Q: The target is dihydroneopterin aldolase from an Elusimicrobiota bacterium: MDAINVIGIELWLKLGCTPAERAFPQRVELDVRLEGDWAAAGRWDDLARSVDYAAVTAGLRRLLEKKPRRLLETVAEDAARWVLKRTPARAVGIKARKRALPGIRFAEVEIYRAAAR

The starting binder is a nanobody: QVQLQESGGGLVQAGGSLRLSCAASGRDHKPHRYGWFRQAPGKEREFVATIEHFSDGGYYTDSVKGRFTISRDNAKNTVYLQMNSLKPDDTAVYYCAAMKTYDMFLDPKHNIRYWGQGTQVTVSS

How does it sit?

A: Its CDR2 loop covers target Trp12, while its Arg33, Phe37, Ala97, Met99 and Arg113 surround Phe24 in a target loop. Numbering is sequential along each chain, with no antibody scheme. All structures and outcomes here are a model's predictions, plausible but unmeasured.

Q: The start is our first reference. Does a binder with p.Glu52Asp, p.Phe54Ser and p.His110Val at least match it?

A: It is predicted to surpass it, and becomes the reference. The shorter Asp52 stays against target Trp12, though a hydrogen bond to target Arg27's backbone goes. Binder positions 54 and 110 make little contact before or after, so the contacts leave the gain unexplained.

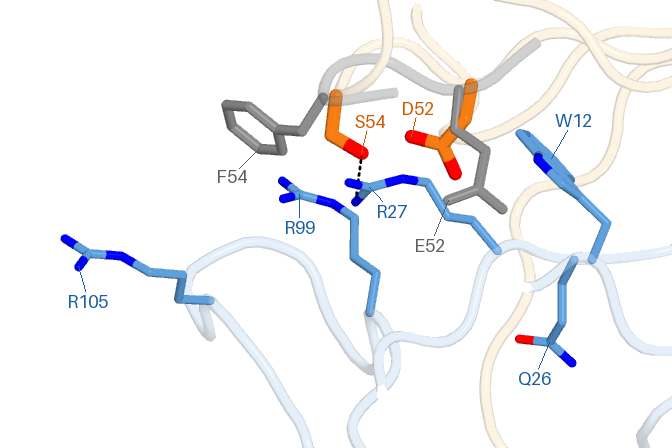
The p.Glu52Asp and p.Phe54Ser substitutions near target Trp12 and Arg27, with old side chains gray, new ones orange and target residues blue. Dashes in these pictures mark polar contacts in a single prediction; only those that persist from model to model count as bonds in the text.

Q: How do p.His32Tyr and p.Arg113Ile affect recognition?

A: Predicted recognition improves, and both carry forward. Tyr32 loses histidine's hydrogen bond to target Arg99. In CDR3, Ile113 also gives up a hydrogen bond but still rests on target Ala20 and Phe24, suggesting that nonpolar packing suffices there. Binder Asp103 gains a salt bridge to target Lys98, while approaching the like-charged target Glu21.

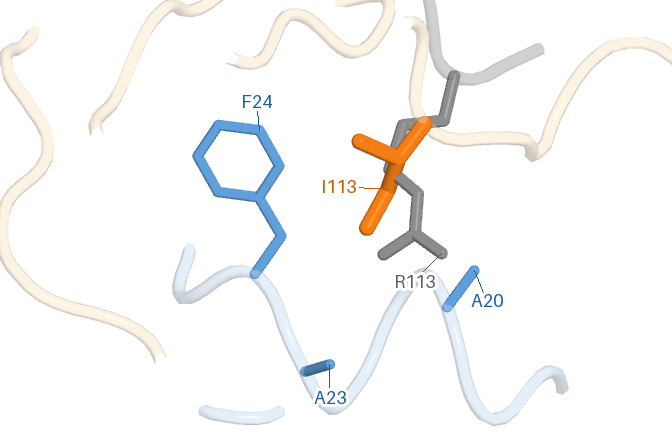
The p.Arg113Ile substitution beside target Ala20 and Phe24.

Q: Is binding lower or higher after p.Asp103Trp and p.Asn111Ile?

A: Much lower, the model predicts. Trp103 cannot keep the salt bridge to target Lys98, and binder Tyr102 leaves target Ala100 and Pro102. Ile111 puts a nonpolar group against charged target Glu21, a possible mismatch, though neither substitution is isolated.

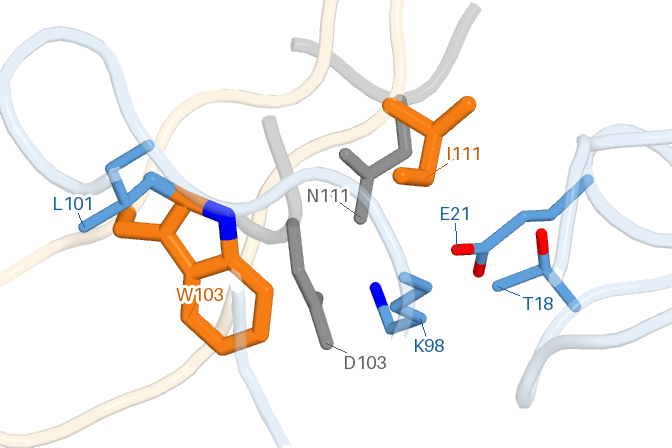
The p.Asp103Trp and p.Asn111Ile substitutions near target Glu21 and Lys98, with the old binder laid onto the new pose.

Q: Does a mutant with p.Arg33Tyr, p.Gly57Ser and p.Asn111Ile measure up to the reference?

A: No, it is predicted to fall far short. In CDR1, Tyr33 hydrogen-bonds to the target backbone at Arg27, where arginine reached it at Phe24. Binder Ala97 and Met99 lose packing, perhaps displaced by the ring. Ser57 only grazes the target, and Ile111 stays against target Glu21.

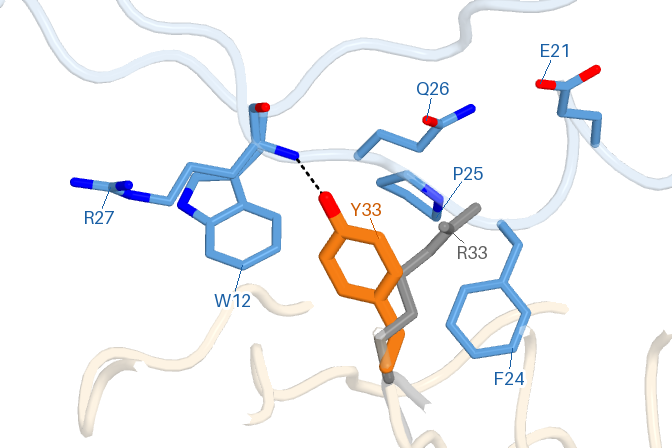
The p.Arg33Tyr substitution near target Phe24 and Arg27.

Q: What happens to recognition with p.Tyr59Trp, p.Tyr102Lys and p.Asp103Ser?

A: It suffers greatly in the model. Trp59 still covers target Trp12 and Pro25, but Lys102 gives up tyrosine's packing along target Ala100, Leu101 and Pro102. That nonpolar loop probably prefers a ring to a charge. Ser103 also forfeits the salt bridge.

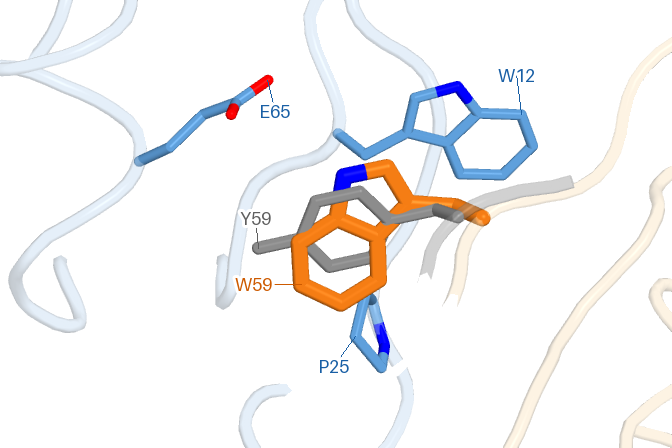
The p.Tyr59Trp substitution beside target Trp12 and Pro25.

Q: Do p.Tyr34Trp, p.Gly57Ala and p.Tyr59His lower or raise binding?

A: They sharply lower predicted binding. The smaller His59 loses target Pro25, and binder Asp52 comes off target Trp12, so looser CDR2 packing may contribute. Trp34 and Ala57 offer little or no contact.

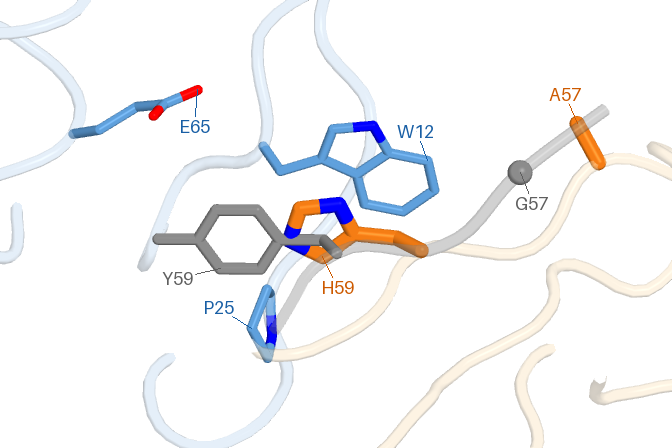
The p.Tyr59His and p.Gly57Ala substitutions near target Trp12 and Pro25.

Q: I need something as good as the reference. Does p.Arg33Phe with p.Asn111Gly qualify?

A: No, its predicted binding is far weaker, and the pose shifts. Phe33 retains packing but cannot supply arginine's hydrogen bond to target Phe24's backbone. Gly111 has no side chain to lay against target Glu21.

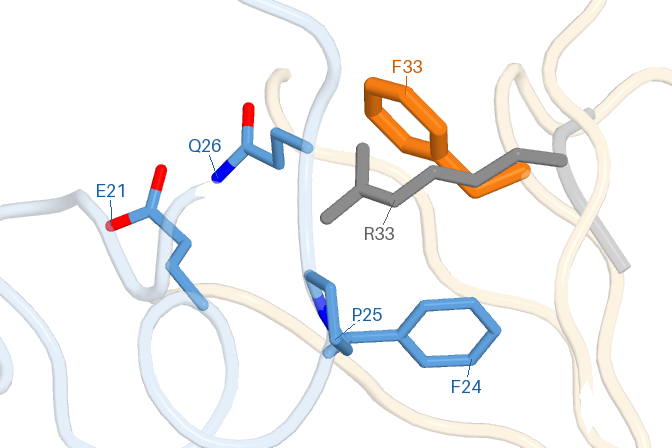
The p.Arg33Phe substitution near target Phe24 and Gln26.

Q: How does recognition respond to p.Ile51Leu and p.Ile113Leu?

A: It is predicted to suffer badly. Leu51 remains peripheral, while Leu113 keeps target Phe24 but loses target Ala20, and binder Asp103 loses its salt bridge. Leucine and isoleucine differ only in branching, so shape seems to matter at one or both sites.

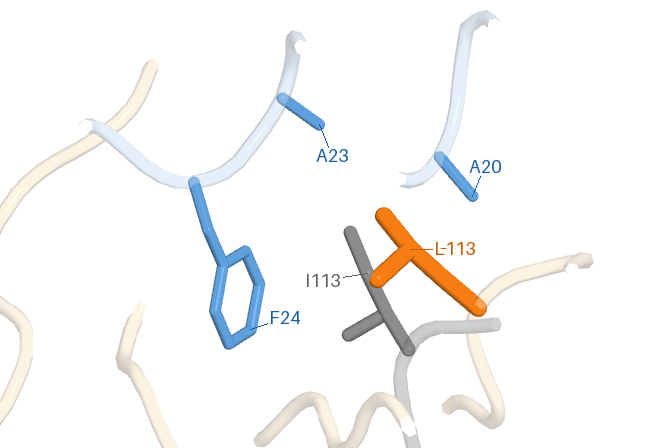
The p.Ile113Leu substitution beside target Ala20 and Phe24.

Q: Is binding weaker or stronger with p.Gly35Ile, p.Asp52Leu and p.Asp103Arg?

A: Far weaker by prediction, and the model cannot place the binder reliably. Binder Gly35 lies near target Phe24, where added bulk might crowd, but there are no dependable new contacts to explain the result.

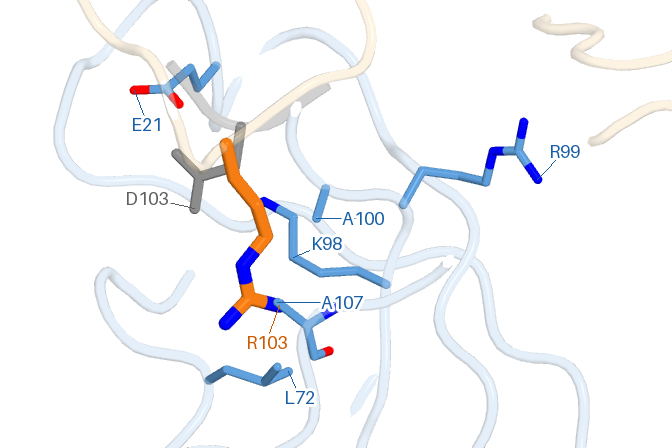
The p.Asp103Arg substitution laid onto the earlier pose, near target Glu21 and Lys98.

Q: Can p.Tyr34Trp, p.Ala97Ile and p.Ile113Phe equal the reference?

A: No, they fall well below it in the model. Trp34 stays marginal, and Ile97 and Phe113 both meet target Phe24, but binder Met99 loses target Ala20, Glu21 and Phe24. The larger side chains may squeeze out their neighbour.

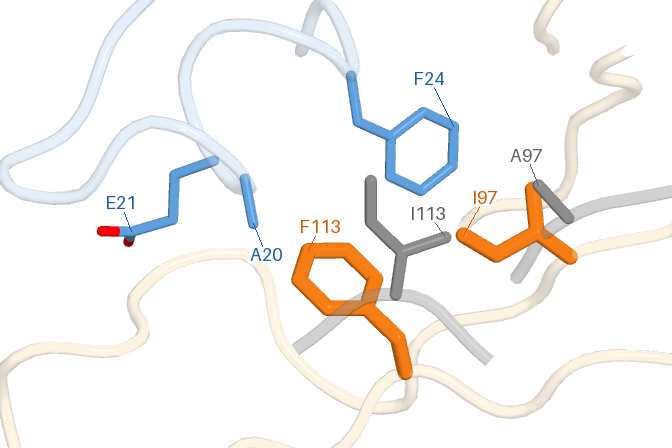
The p.Ile113Phe and p.Ala97Ile substitutions near target Ala20, Glu21 and Phe24.

Q: What do p.Arg33Asn and p.Ala98Pro do to recognition?

A: Predicted recognition deteriorates severely, with no trustworthy placement to interpret. Asparagine may be too short to replace arginine's bond to target Phe24's backbone, and proline could distort the base of CDR3.

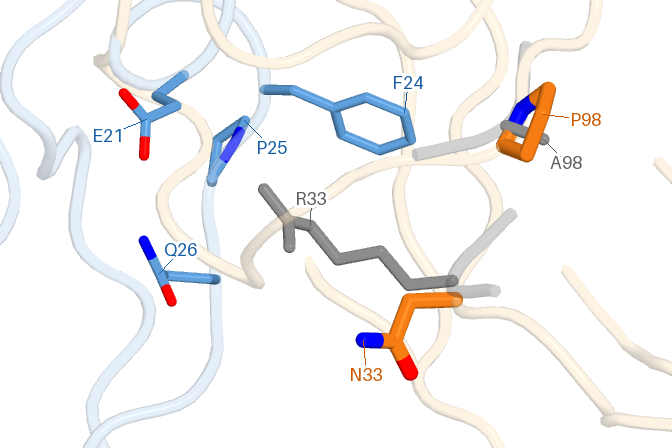
The p.Arg33Asn and p.Ala98Pro substitutions laid onto the earlier pose, near target Phe24 and Gln26.

Q: Does binding fall or rise after p.Tyr59His and p.Tyr102Arg?

A: It is expected to fall steeply. His59 keeps both packing partners this time. Arg102 abandons the target's Ala100 to Pro102 stretch for a salt bridge with target Glu21, and binder Asp103 loses its own bridge. The new charge pair apparently cannot repay those losses.

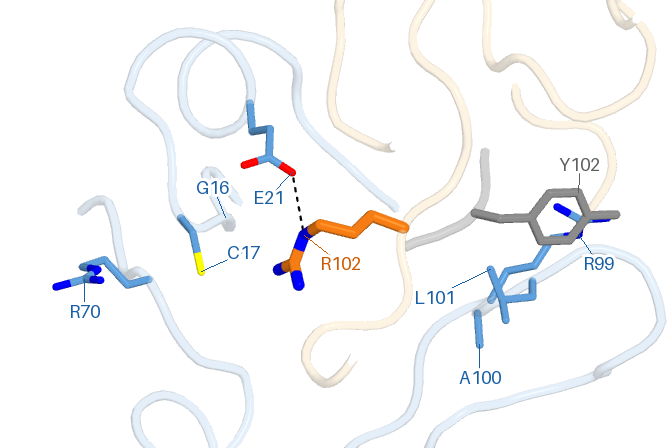
The p.Tyr102Arg substitution near target Glu21, Ala100 and Leu101.

Q: Does the mutant with p.Tyr59Lys and p.Met99Ile clear the bar?

A: No, it is predicted to fall short. Ile99 keeps methionine's partners, while Lys59 trades target Pro25 for a salt bridge to target Glu65. A ring against proline may be worth more than that bridge.

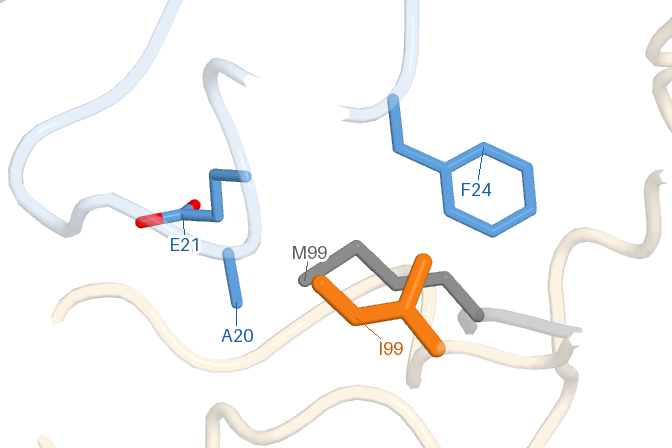
The p.Met99Ile substitution beside target Ala20, Glu21 and Phe24.

Q: How is recognition affected by p.Tyr34His and p.Asp52Ile?

A: It worsens greatly in the model. His34 still only skims target Phe24. Ile52 keeps target Trp12 but loses target Arg27, whose positive charge probably suits aspartate better. Binder Asp103's salt bridge also disappears.

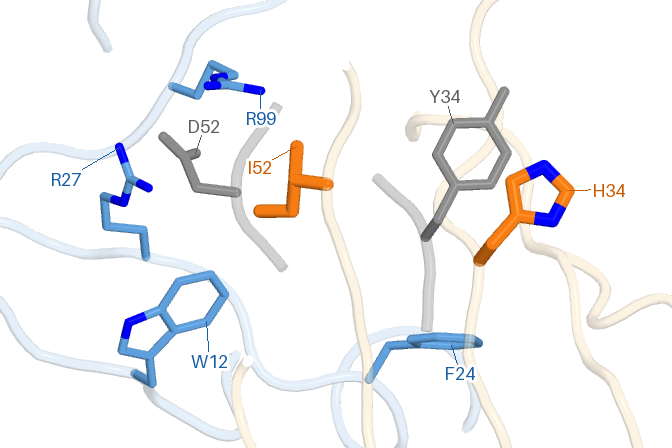
The p.Asp52Ile and p.Tyr34His substitutions near target Trp12, Phe24 and Arg27.

Q: Is binding lower or higher with p.Gly57Ser, p.Gly58Thr and p.Asp103Trp?

A: Higher by prediction, making this the reference. Ser57 hydrogen-bonds to target Glu10, and Thr58 brushes target Trp12. Trp103 settles on target Ala107, shedding both the salt bridge and the repulsion from target Glu21. Ser57 and Trp103 each appeared in a losing mutant alongside Ile111, so their value may depend on context.

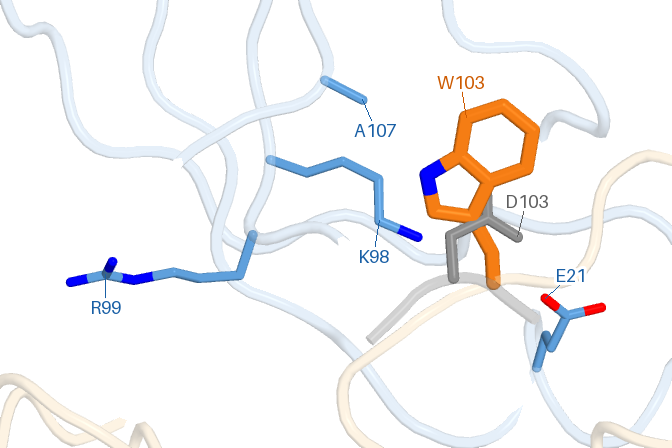
The p.Asp103Trp substitution near target Glu21, Lys98 and Ala107.

Q: Do p.Arg33Tyr, p.Met99Leu and p.Lys109Arg hold up against this new reference?

A: No, modelled binding is weaker. Tyr33 bonds to the target backbone at Arg27 instead of Phe24 and Pro25, and Leu99 loses target Ala20 and Glu21, plausibly loosening the hold on that segment. Binder position 109 stays clear of the target.

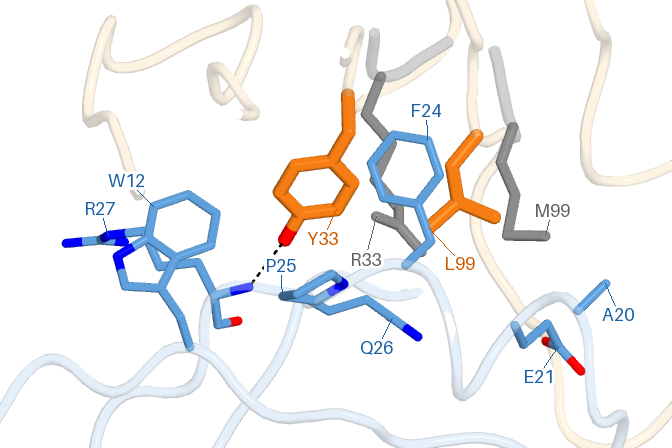
The p.Arg33Tyr and p.Met99Leu substitutions near target Ala20, Phe24 and Arg27.

Q: What is the effect of p.Arg33Tyr with p.Gly35Pro on recognition?

A: Predicted recognition suffers heavily. Tyr33 switches backbone partners again, Pro35 presses on target Phe24, and the binder shifts, its Ala97 losing that ring. Glycine may leave room that the ring needs.

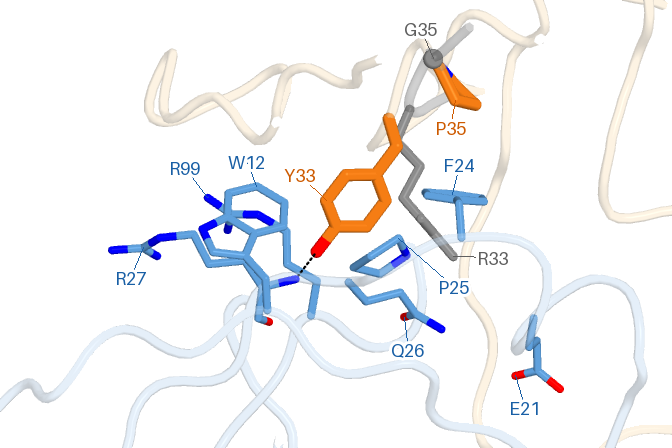
The p.Arg33Tyr and p.Gly35Pro substitutions near target Phe24 and Arg27.

Q: Does binding go down or up with p.Arg33Tyr and p.Tyr102Trp?

A: Down, the model predicts. Tyr33 makes the same switch, while Trp102 exchanges packing on target Leu101 and Pro102 for a backbone hydrogen bond with target Lys98. Either exchange could be responsible.

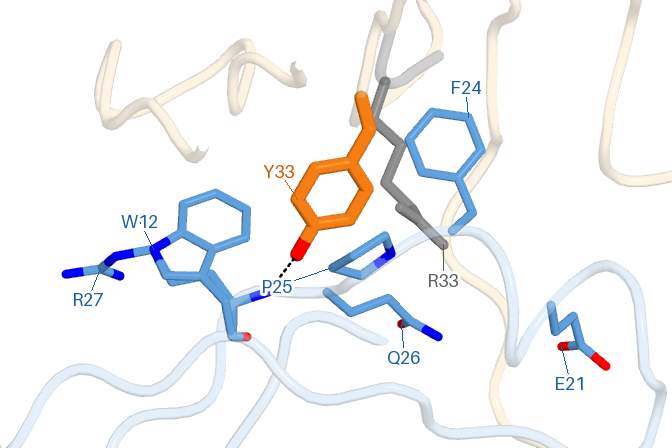
The p.Arg33Tyr substitution near target Trp12, Phe24 and Arg27.

Q: Which design is best overall?

A: The one carrying p.His32Tyr, p.Glu52Asp, p.Phe54Ser, p.Gly57Ser, p.Gly58Thr, p.Asp103Trp, p.His110Val and p.Arg113Ile: QVQLQESGGGLVQAGGSLRLSCAASGRDHKPYRYGWFRQAPGKEREFVATIDHSSDSTYYTDSVKGRFTISRDNAKNTVYLQMNSLKPDDTAVYYCAAMKTYWMFLDPKVNIIYWGQGTQVTVSS

It is predicted to bind far better than the start, with moderate confidence in its interface.

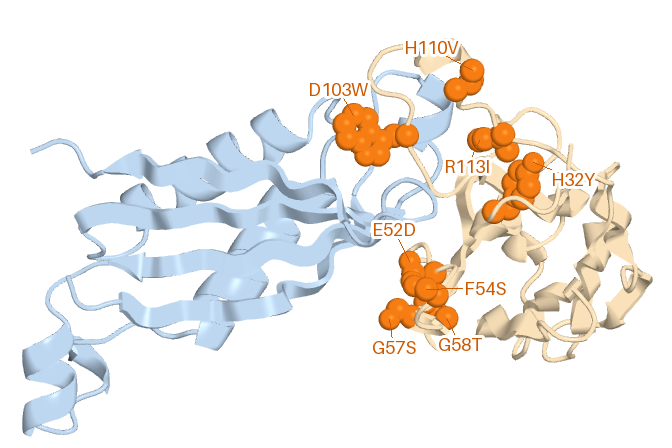
The final complex, with the target pale blue, the binder pale orange and side chains that differ from the start as orange spheres.

Q: What does this target want from a binder?

A: The predictions favor a snug pocket for target Phe24, lined by binder Phe37, Ala97, Met99 and Ile113, with binder Arg33 hydrogen-bonding to the target loop's backbone. In CDR2, they favor aromatic Tyr59 over target Trp12 and Pro25, and small polar side chains: Asp52, Ser54 and Ser57 meet target Arg27, Arg99 and Glu10 respectively. In CDR3, they favor Tyr102 and Trp103 on nonpolar patches, and polar Asn111 beside target Glu21.

Because substitutions come in groups, individual roles remain inferences. Still, the predictions argue against replacing binder Arg33, adding bulk at binder positions 35, 97 and 113, or trading the binder's rings at 59 and 102 for positive charges.